# Reading a Binding Surface Through Substitutions

The binder covers a patch of the target where neighbouring helices meet short loops. The patch mixes greasy side chains, glycines with exposed backbone, small serines, a tyrosine and charged residues of both signs. The target is a DUF2247 family protein from Xanthomonas oryzae, and the binder is a minibinder of 69 residues. The structures and the binding outcomes here all come from a computer model's predictions; no assay has tested them.

Target sequence: MNSSFFDYINNNELSDWGVVNIGIRNCWIDASQVKEYAVQRIGEGDELSRELSSLAYDDNANRVDLESLTKKMAGIFDEERAFNLWKLAKLVRIEEGVFSEDSKVRILQEVYAELGYPEDMKDCSIYSGMGISPLACMRKIIEELKVKFDIK

Starting design: SFRLALALTRSSVGKKYKSSTKEKFKELRLLLGYHVYAVDNGKSEEEQLEIFSEIMKVFGEILMENKNQ

Here is the predicted structure of the unmutated complex.
């Protein structure tokens, strides 16, 4: 599938402006995807605002502007929920990807670092020292997050 | 009027309409959003009037499709 990490979240109907803001802050989503999401929200009947219209139609917004606009759209939001949705999207891509098991382990280490070494992923490290398979840990976390977000 | 088009787009969310009408509502919402952007960014009066004209056209089409419902 040629979809982005954001497409996974959005296709499961779990996206919101908080998810988009976290994605912009971490460079996990690009400007064209933010624009597409804004257009989608307008078409689906979200309340219009200057911010929403700018996100949908301003072709010249830079990343700092996008971060500010998406933060305004999100307001106060559950940052942990948003981060965990991105975590899930990245881990599912590893599991579903056409990679050898050794390649999946290597990619998992890169994702672990990219996510900032989250505590719940400490056993996904090749250095955990408990003889636990990193991929077994990854698969457990995927299952837990899918249950949490009611994804089949 | 313009205010009626705006009110109708808000009230139409989640309601049952035939497929062609749902598509026209989506088009109307996108045009209204573009009009907000055009006003906010000081686009020419001619450009704003062109957008307004398209809004009223699509609004009229929705009304014609649904005048007996």
């Amino acid at each position: 599938m040629n979809s982005s990490f954001f497409d996974y979240i959005n296709n499961n109907e779990l996206s919101d402006w908080g998810v988009v803001n976290i994605g912009i802050r971490n460079c996990w989503i690009d400007a064209s995807q933010v624009k597409e999401y804004a257009v989608q929200r307008i078409g689906e009947g979200d309340e219009l605002s200057r911010e929403l219209s700018s996100l949908a139609y301003d072709d010249n917004a830079n990343r700092v502007d996008l971060e500010s606009l998406t933060k305004k759209m999100a307001g106060i939001f559950d940052e942990e929920r948003a981060f965990n949705l991105w975590k899930l999207a990245k881990l599912v891509r590893i599991e579903e990807g056409v990679f050898s098991e050794d390649s999946k382990v290597r990619i998992l280490q890169e994702v672990y670092a990219e996510l900032g070494y989250p505590e719940d992923m400490k056993d996904c490290s090749i250095y955990s020292g408990m003889g636990i398979s990193p991929l077994a840990c990854m698969r457990k976390i995927i299952e837990e997050l899918k249950v949490k977000f009611d994804i089949k | 009027s313009f205010r009626l088009a705006l009110a109708l787009t808000r009230s139409s969310v989640g309601k049952k309409y035939k497929s062609s009408t749902k598509e026209k509502f989506k088009e109307l919402r996108l045009l209204l959003g573009y009009h907000v952007y055009a006003v906010d960014n000081g686009k020419s009066e001619e450009e704003q009037l062109e957008i307004f004209s398209e809004i009223m056209k699509v609004f009229g089409e929705i009304l014609m499709e649904n005048k007996n419902q």

Most of the starting interface comes from the binder's second helix. Its Leu30 lies against the target's Val39, Ile42 and Gly43, while Arg29 reaches Ile42, Gly45 and the backbone of Gly43. Lys26 also rests on Gly43. Further along, Gly33 makes a backbone hydrogen bond to Ser53, Tyr34 meets Tyr57, and Val36 touches Ser53. Tyr37 spans Ser53, Ser54, Tyr57 and Asp58, and Asp40 forms a salt bridge with Arg50. From a loop, the binder's Val13 touches Gly45.

Each step is compared with the parent sequence, the best design so far. A substitution is carried forward only if it improves the prediction.

## L6F

What happens when Leu6, on the binder's first helix, becomes the larger, aromatic Phe?

Predicted binding is about the same, so the parent sequence stays. Leu6 only grazes the target's Leu48, whereas Phe6 reaches both Ile42 and Leu48. The binder's Arg10 also gains contacts with Gly45, Asp46 and Glu47. Against that, Val13 loses Gly45, Arg29 loses Ile42, and Gly33 loses its hydrogen bond to Ser53. The gains and losses may roughly cancel.

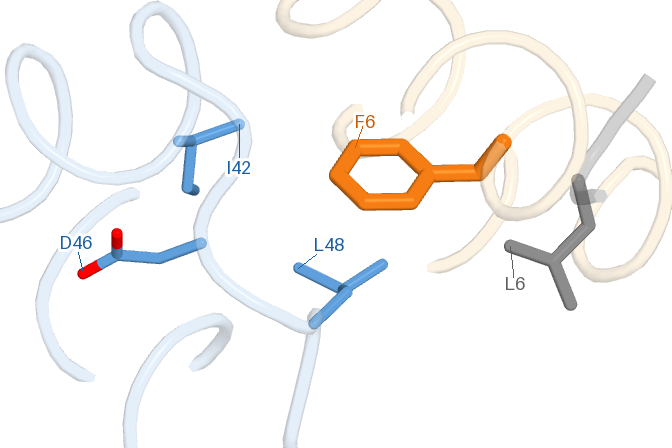
Close-up of L6F on the binder, with the old side chain gray, the new one orange, and the target's Ile42, Asp46 and Leu48 blue. In every panel, a dashed line is a polar contact in that particular model; a bond that most other predictions lack is treated as absent in the text.

## G33A

Gly33 sits mid-helix in the binder, facing the target. What does adding a single methyl group do?

The substitution is predicted to strengthen binding, and it is carried forward. Ala33 keeps the backbone hydrogen bond to the target's Ser53 and adds a contact with Ile42, although the binder's Leu30 loses Gly43. A likely reason is that the small nonpolar methyl finds a greasy neighbour without needing much room.

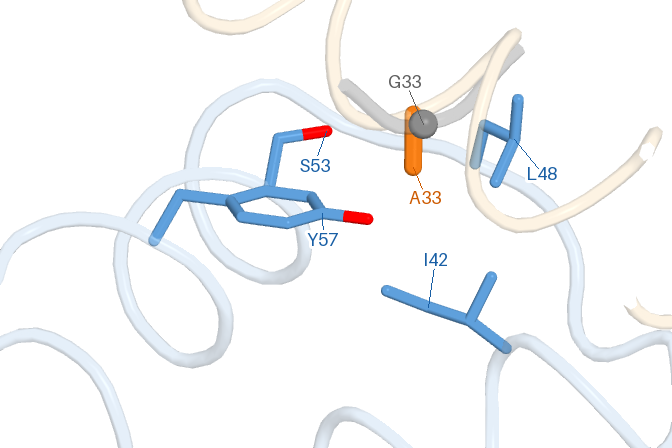
Close-up of G33A on the binder, with the target's Ile42, Leu48, Ser53 and Tyr57 drawn.

## S19A + F25L

Both residues lie on the binder's second helix. What if Ser19 becomes Ala and Phe25 becomes Leu together?

The pair comes out ahead in the prediction and joins the parent sequence. Yet neither position has a steady contact with the target, before or after. The contacts therefore don't explain the gain, and with both changed at once, neither can be given the credit.

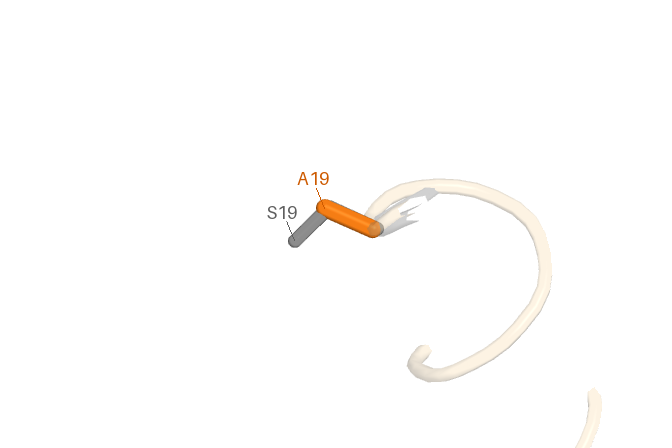
Close-up of S19A on the binder, where no target residue is close enough to be drawn.

## Y37H + D40Y

Now two residues further along the same helix change: Tyr37 to His and Asp40 to Tyr. Does the interface tolerate it?

This step brings a large predicted loss and is dropped. His37 still touches the target's Tyr57 and Asp58 but no longer reaches Ser53 or Ser54. Tyr40 still touches Arg50, but without a negative charge it cannot keep the salt bridge. Either change could be to blame, and this step cannot separate them.

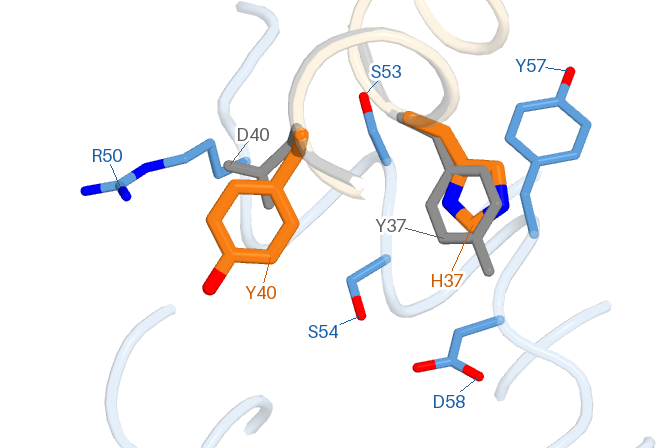
Close-up of Y37H + D40Y on the binder, with the target's Arg50, Ser53, Ser54, Tyr57 and Asp58 drawn.

## Y37Q

What if Tyr37 alone changes, to the polar, ring-free Gln?

Binding is predicted to weaken greatly, and the parent sequence stands. Gln37 keeps the target's Ser53 and Tyr57 but loses Ser54 and Asp58. As the only substitution, it shows that this position matters to the prediction. Losing the broad aromatic ring is the probable cause.

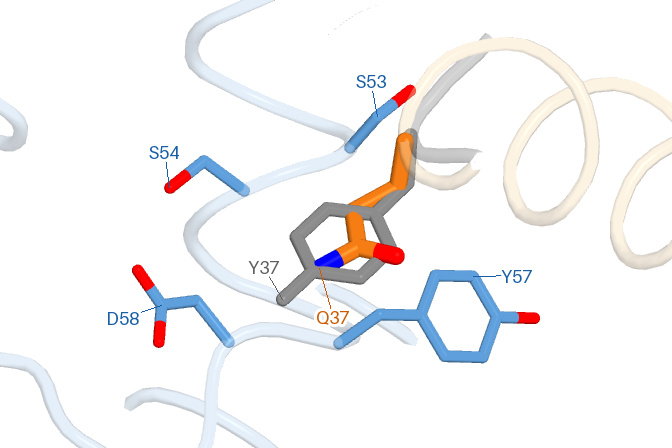
Close-up of Y37Q on the binder, with the target's Ser53, Ser54, Tyr57 and Asp58 drawn.

## Y37F

Phe keeps the ring of Tyr37 and drops only the hydroxyl. Is that enough?

The prediction barely moves, and the substitution is not adopted. Phe37 still touches the target's Ser53, Tyr57 and Asp58, giving up only Ser54. This suggests that the ring matters more here than the hydroxyl.

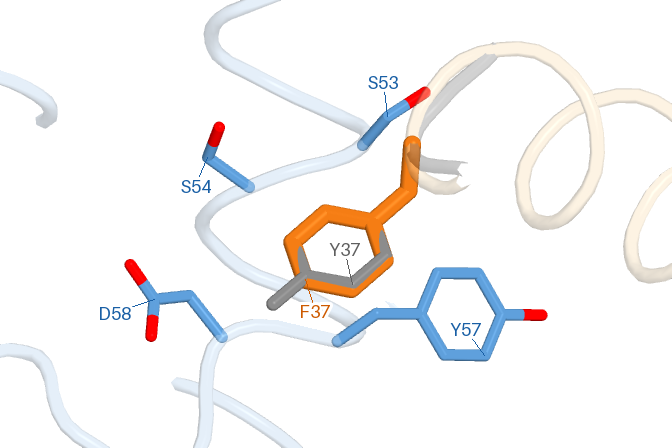
Close-up of Y37F on the binder, with the target's Ser53, Ser54, Tyr57 and Asp58 drawn.

## V13F + Y37E

Here the binder's loop residue Val13 becomes Phe while Tyr37 becomes the acidic Glu. How does the pair fare?

It falls far behind the parent sequence in the prediction and is set aside. The model does not settle on a trustworthy placement, so there are no new contacts to read. Glu lacks a ring and would bring a negative charge towards the target's Asp58, which may contribute, but the share due to Phe13 is unknown.

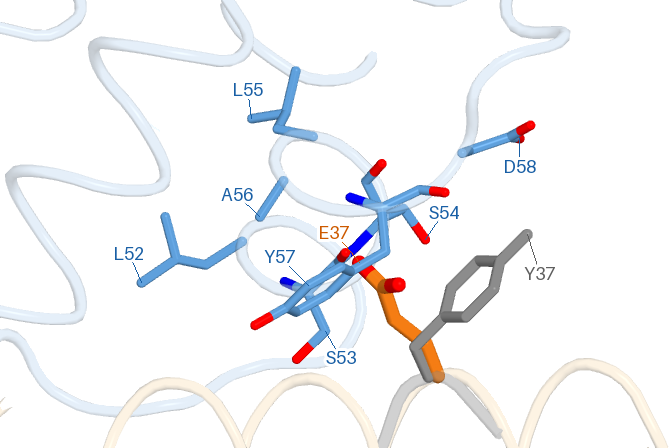
Close-up of Y37E on the binder, laid onto the earlier design's pose, with the target's Leu52, Ser53, Ser54, Leu55, Ala56, Tyr57 and Asp58 drawn.

## Y34K

Tyr34, on the binder's second helix, lies against the target's Tyr57. Can a long, charged Lys replace it?

The outcome is essentially unchanged, so the parent sequence is kept. Lys34 still touches the target's Tyr57, and the binder's Ala33 picks up Leu48. Lys has a long carbon chain, which may be enough to cover Tyr57 without a ring.

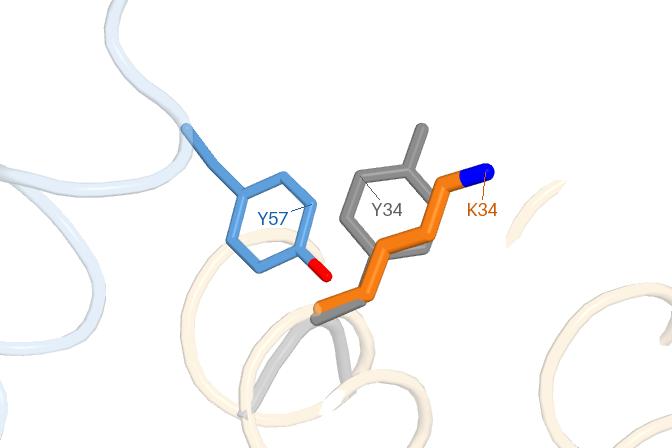
Close-up of Y34K on the binder, with the target's Tyr57 drawn.

## V13S + Y37L

What if Val13 shrinks to the polar Ser while Tyr37 becomes Leu, greasy but not aromatic?

A large predicted loss follows, and neither substitution is kept. Again the model gives no dependable placement, so the new contacts cannot be read. Leu37 lacks the ring shared by Tyr and Phe, which may matter, but Ser13 changed too and the loss cannot be divided.

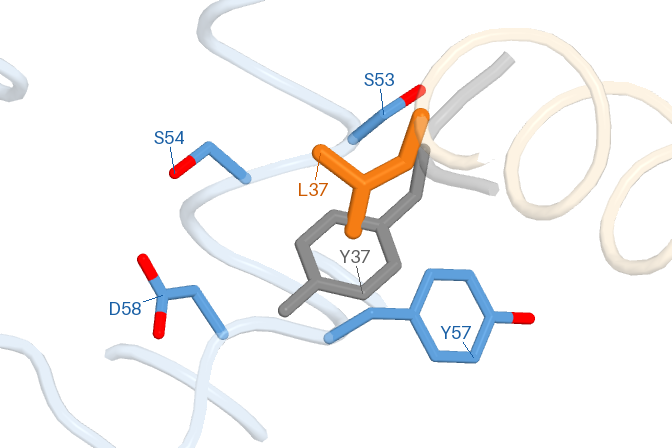
Close-up of Y37L on the binder, with the target's Ser53, Ser54, Tyr57 and Asp58 drawn.

## K26E + A33I

Lys26 and Ala33 both face the target from the binder's second helix. What follows from reversing the charge at 26 and adding bulk at 33?

The pair is predicted to weaken binding severely, and it goes no further. In the parent sequence, Lys26 rests on the target's Gly43, and Ala33 meets Ile42 and Ser53. No reliable arrangement is modelled for the variant. Ile33 may be too large for its place, but the effect of Glu26 remains open.

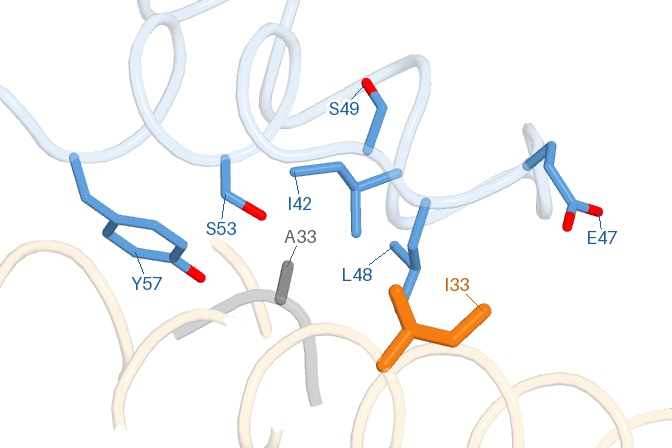
Close-up of A33I on the binder, laid onto the earlier design's pose, with the target's Ile42, Glu47, Leu48, Ser49, Ser53 and Tyr57 drawn.

## Y34K + Y37E

Lys34 returns, this time alongside Glu37. Does the combination hold?

It comes out far behind in the prediction, leaving the parent sequence in place. Lys34 keeps the target's Tyr57, while Glu37 keeps Ser53 and Tyr57 but sits near Asp58, which is also negative. Since Y34K alone changed little, suspicion falls on Glu37, through its charge, its missing ring or both.

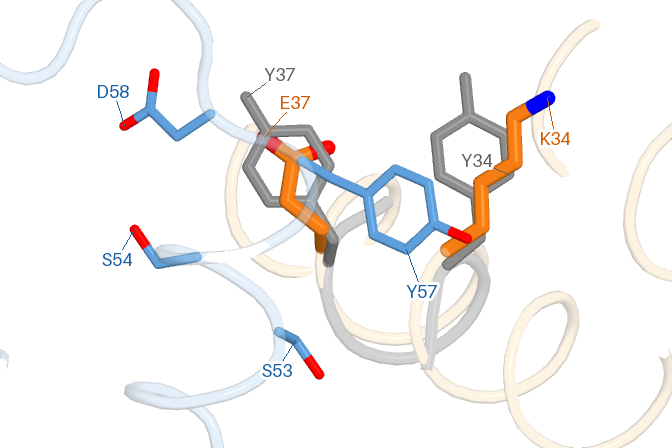
Close-up of Y34K + Y37E on the binder, with the target's Ser53, Ser54, Tyr57 and Asp58 drawn.

## R29K

Arg and Lys carry the same positive charge. Are they interchangeable at position 29 of the binder's second helix?

Not according to the model: the predicted loss is large, and Arg29 stays. Surprisingly, Lys29 keeps every listed contact, with the target's Ile42, Gly43 and Gly45, and its side chain still hydrogen-bonds to the backbone of Gly43. The only recorded loss is between the binder's Val13 and Gly45. These contacts do not account for so large a drop.

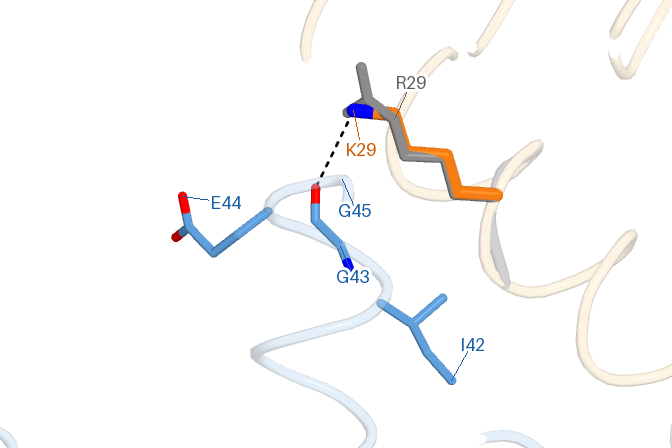
Close-up of R29K on the binder, with the target's Ile42, Gly43, Glu44 and Gly45 drawn.

## Y37F + D40R

Phe37 comes back, now with Asp40 switched to the positively charged Arg. What does the model make of it?

Binding is predicted to be much weaker, so the parent sequence remains. Phe37 keeps all four of Tyr37's target contacts. Arg40, however, lies against the target's Arg50, setting two positive charges together where there was a salt bridge. Because Y37F alone was neutral, that repulsion is the likelier cause.

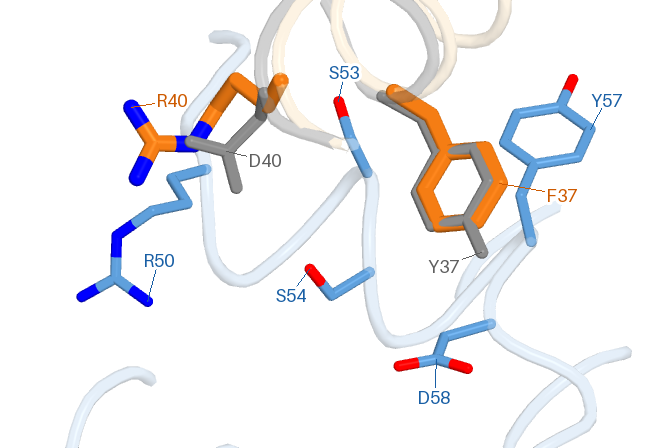
Close-up of Y37F + D40R on the binder, with the target's Arg50, Ser53, Ser54, Tyr57 and Asp58 drawn.

## Y34I + D40E

Next, Tyr34 becomes the smaller, greasy Ile, and Asp40 becomes Glu, an acid with a longer side chain. Is this a gentle exchange?

The prediction says otherwise, with a large loss, and the pair is rejected. Ile34 still touches the target's Tyr57, and Glu40 keeps both its contact and its salt bridge with Arg50. The listed contacts leave the result unexplained, and the pair alone does not show which substitution is responsible.

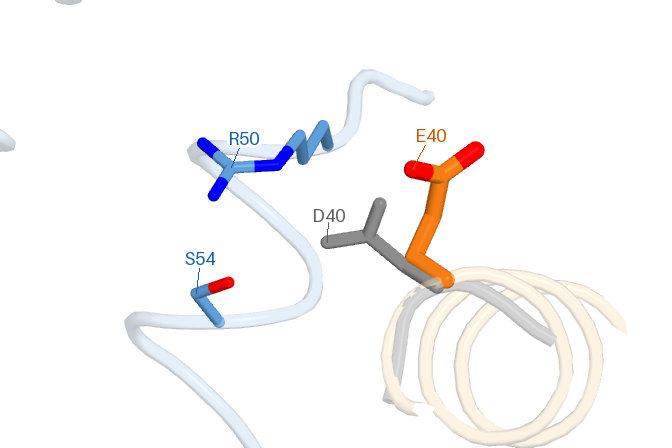
Close-up of D40E on the binder, with the target's Arg50 and Ser54 drawn.

## A33V

Val is only modestly larger than Ala. Can the binder's position 33 take it?

Binding is predicted to weaken sharply, and Ala33 is retained. Val33 touches more of the target, namely Ile42, Leu48, Ser53 and Tyr57, but its backbone hydrogen bond to Ser53 disappears and the binder's Val36 loses Ser53. The extra bulk probably disturbs a close fit, so more contacts do not mean a better prediction.

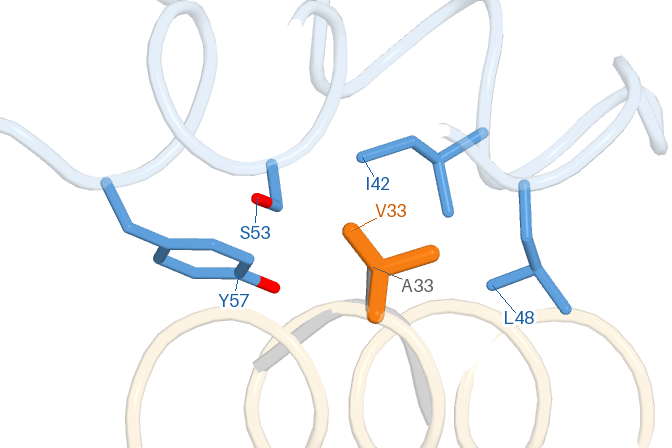
Close-up of A33V on the binder, with the target's Ile42, Leu48, Ser53 and Tyr57 drawn.

## D40E

What does lengthening the acid at position 40 do by itself?

Almost nothing, in the prediction, and the parent sequence keeps its Asp. Glu40 stays against the target's Arg50, although the salt bridge is no longer modelled. The preserved negative charge may be what matters. This also shifts suspicion for the Y34I + D40E loss towards Ile34, or towards the combination.

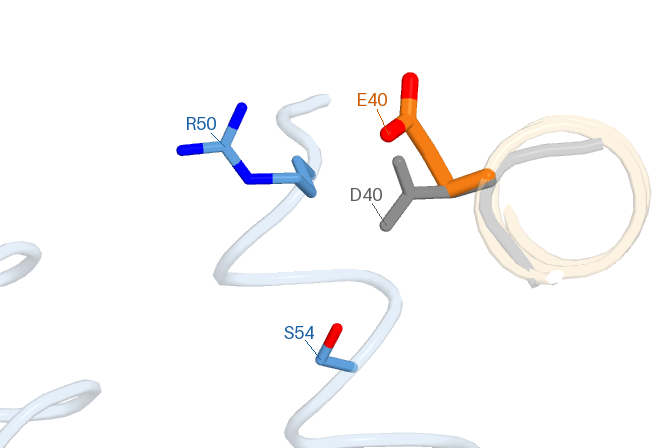
Close-up of D40E on the binder, with the target's Arg50 and Ser54 drawn.

## L32V

Leu32 lies at the margin of the interface on the binder's second helix. Does trimming it to Val register?

There is no meaningful predicted change, and the substitution is not carried forward. Both side chains make only marginal contact with the target's Leu48. Elsewhere, the binder's Lys26 gains a salt bridge with Glu44 and Ala33 gains Leu48, while Val36 loses Ser53. A small greasy swap at the edge plausibly has little effect.

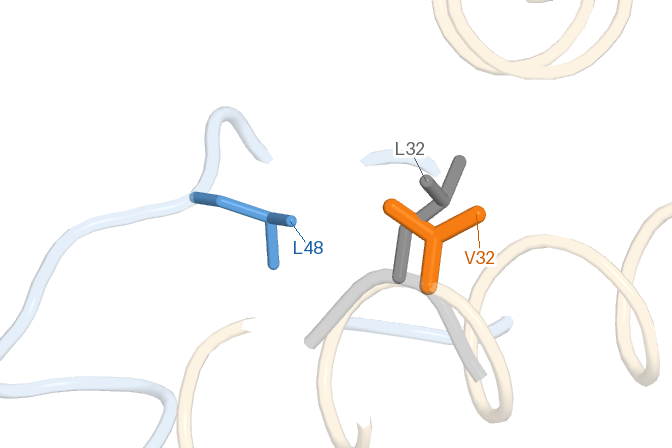
Close-up of L32V on the binder, with the target's Leu48 drawn.

## Y34W

Could a still larger aromatic residue, Trp, improve on Tyr34?

The model sees the two as equivalent, so Tyr34 remains. Trp34 touches the target's Tyr57, just as Tyr34 does. The additional ring area seems to bring no further advantage.

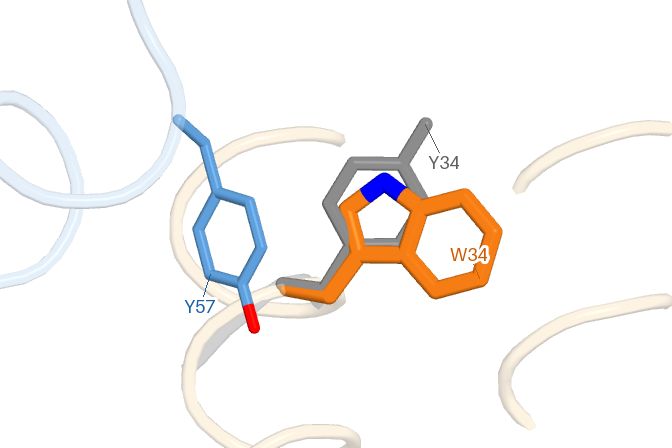
Close-up of Y34W on the binder, with the target's Tyr57 drawn.

## A33F + Y34K

What if Ala33 becomes the bulky Phe while Tyr34 becomes Lys?

The pair is predicted to weaken binding, plainly though not drastically, and the parent sequence stands. Phe33 reaches the target's Ile42, Leu48, Leu52 and Ser53, but the backbone hydrogen bond to Ser53 is gone. The binder's Arg29 trades its hydrogen bond to Gly43's backbone for ones to the backbone of Ile42 and Asp46, and Val13 loses Gly45. Y34K alone was neutral, so the bulk of Phe33 is the likelier problem.

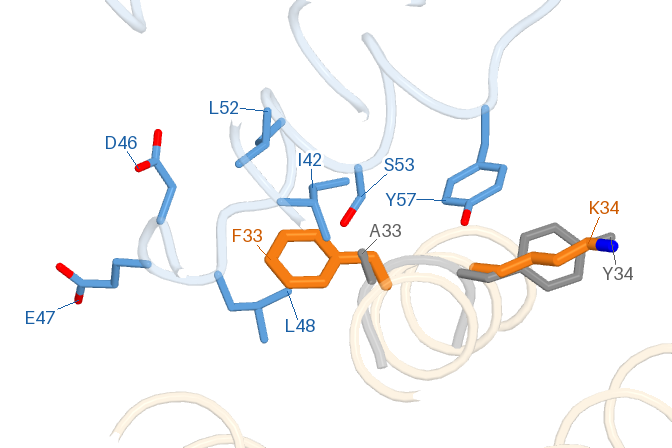
Close-up of A33F + Y34K on the binder, with the target's Ile42, Asp46, Glu47, Leu48, Leu52, Ser53 and Tyr57 drawn.

## The best design overall

The best design is the starting sequence with G33A, S19A and F25L. It shows a large predicted gain over the start, and its modelled interface is confident.

Final design: SFRLALALTRSSVGKKYKASTKEKLKELRLLLAYHVYAVDNGKSEEEQLEIFSEIMKVFGEILMENKNQ

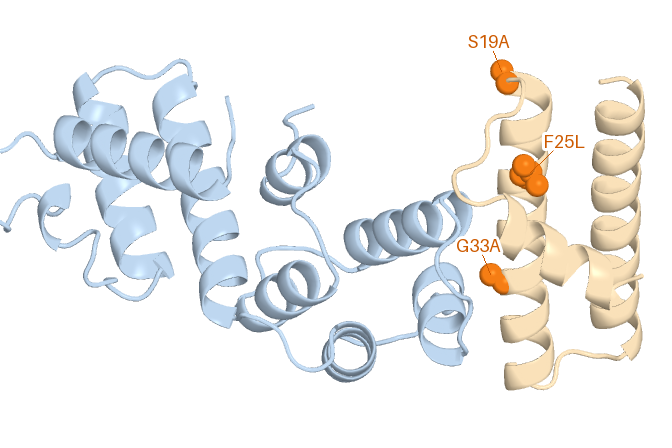
The whole final complex, with the target pale blue, the binder pale orange, and the side chains that differ from the start shown as orange spheres.

## What this target wants from a binder

The predictions favor a helix that fits closely against the target's Ile42, Ser53 and Tyr57. At binder position 33 they favor a small residue: Ala beats Gly, Val alone is costly, and the pairs containing Ile or Phe also lose.

Position 37 wants a broad aromatic side chain. Tyr and Phe perform alike, while Gln alone fails badly. His, Glu and Leu appear only in losing pairs, so their individual costs are less certain.

Position 40, facing the target's Arg50, favors an acid, either Asp or Glu. Avoid a positive charge there; Tyr is doubtful, having been tried only alongside Y37H. Position 34 accepts Tyr, Trp or Lys against the target's Tyr57, whereas Ile is suspect. Position 29 favors Arg over Lys, for reasons the contacts do not reveal.

Some questions stay open. Positions 13 and 26 changed only in losing pairs, so their own preferences are unknown. Positions 6 and 32 tolerate the one greasy swap tried at each. The gain from S19A + F25L is a reminder that residues without steady target contacts can also matter to the prediction.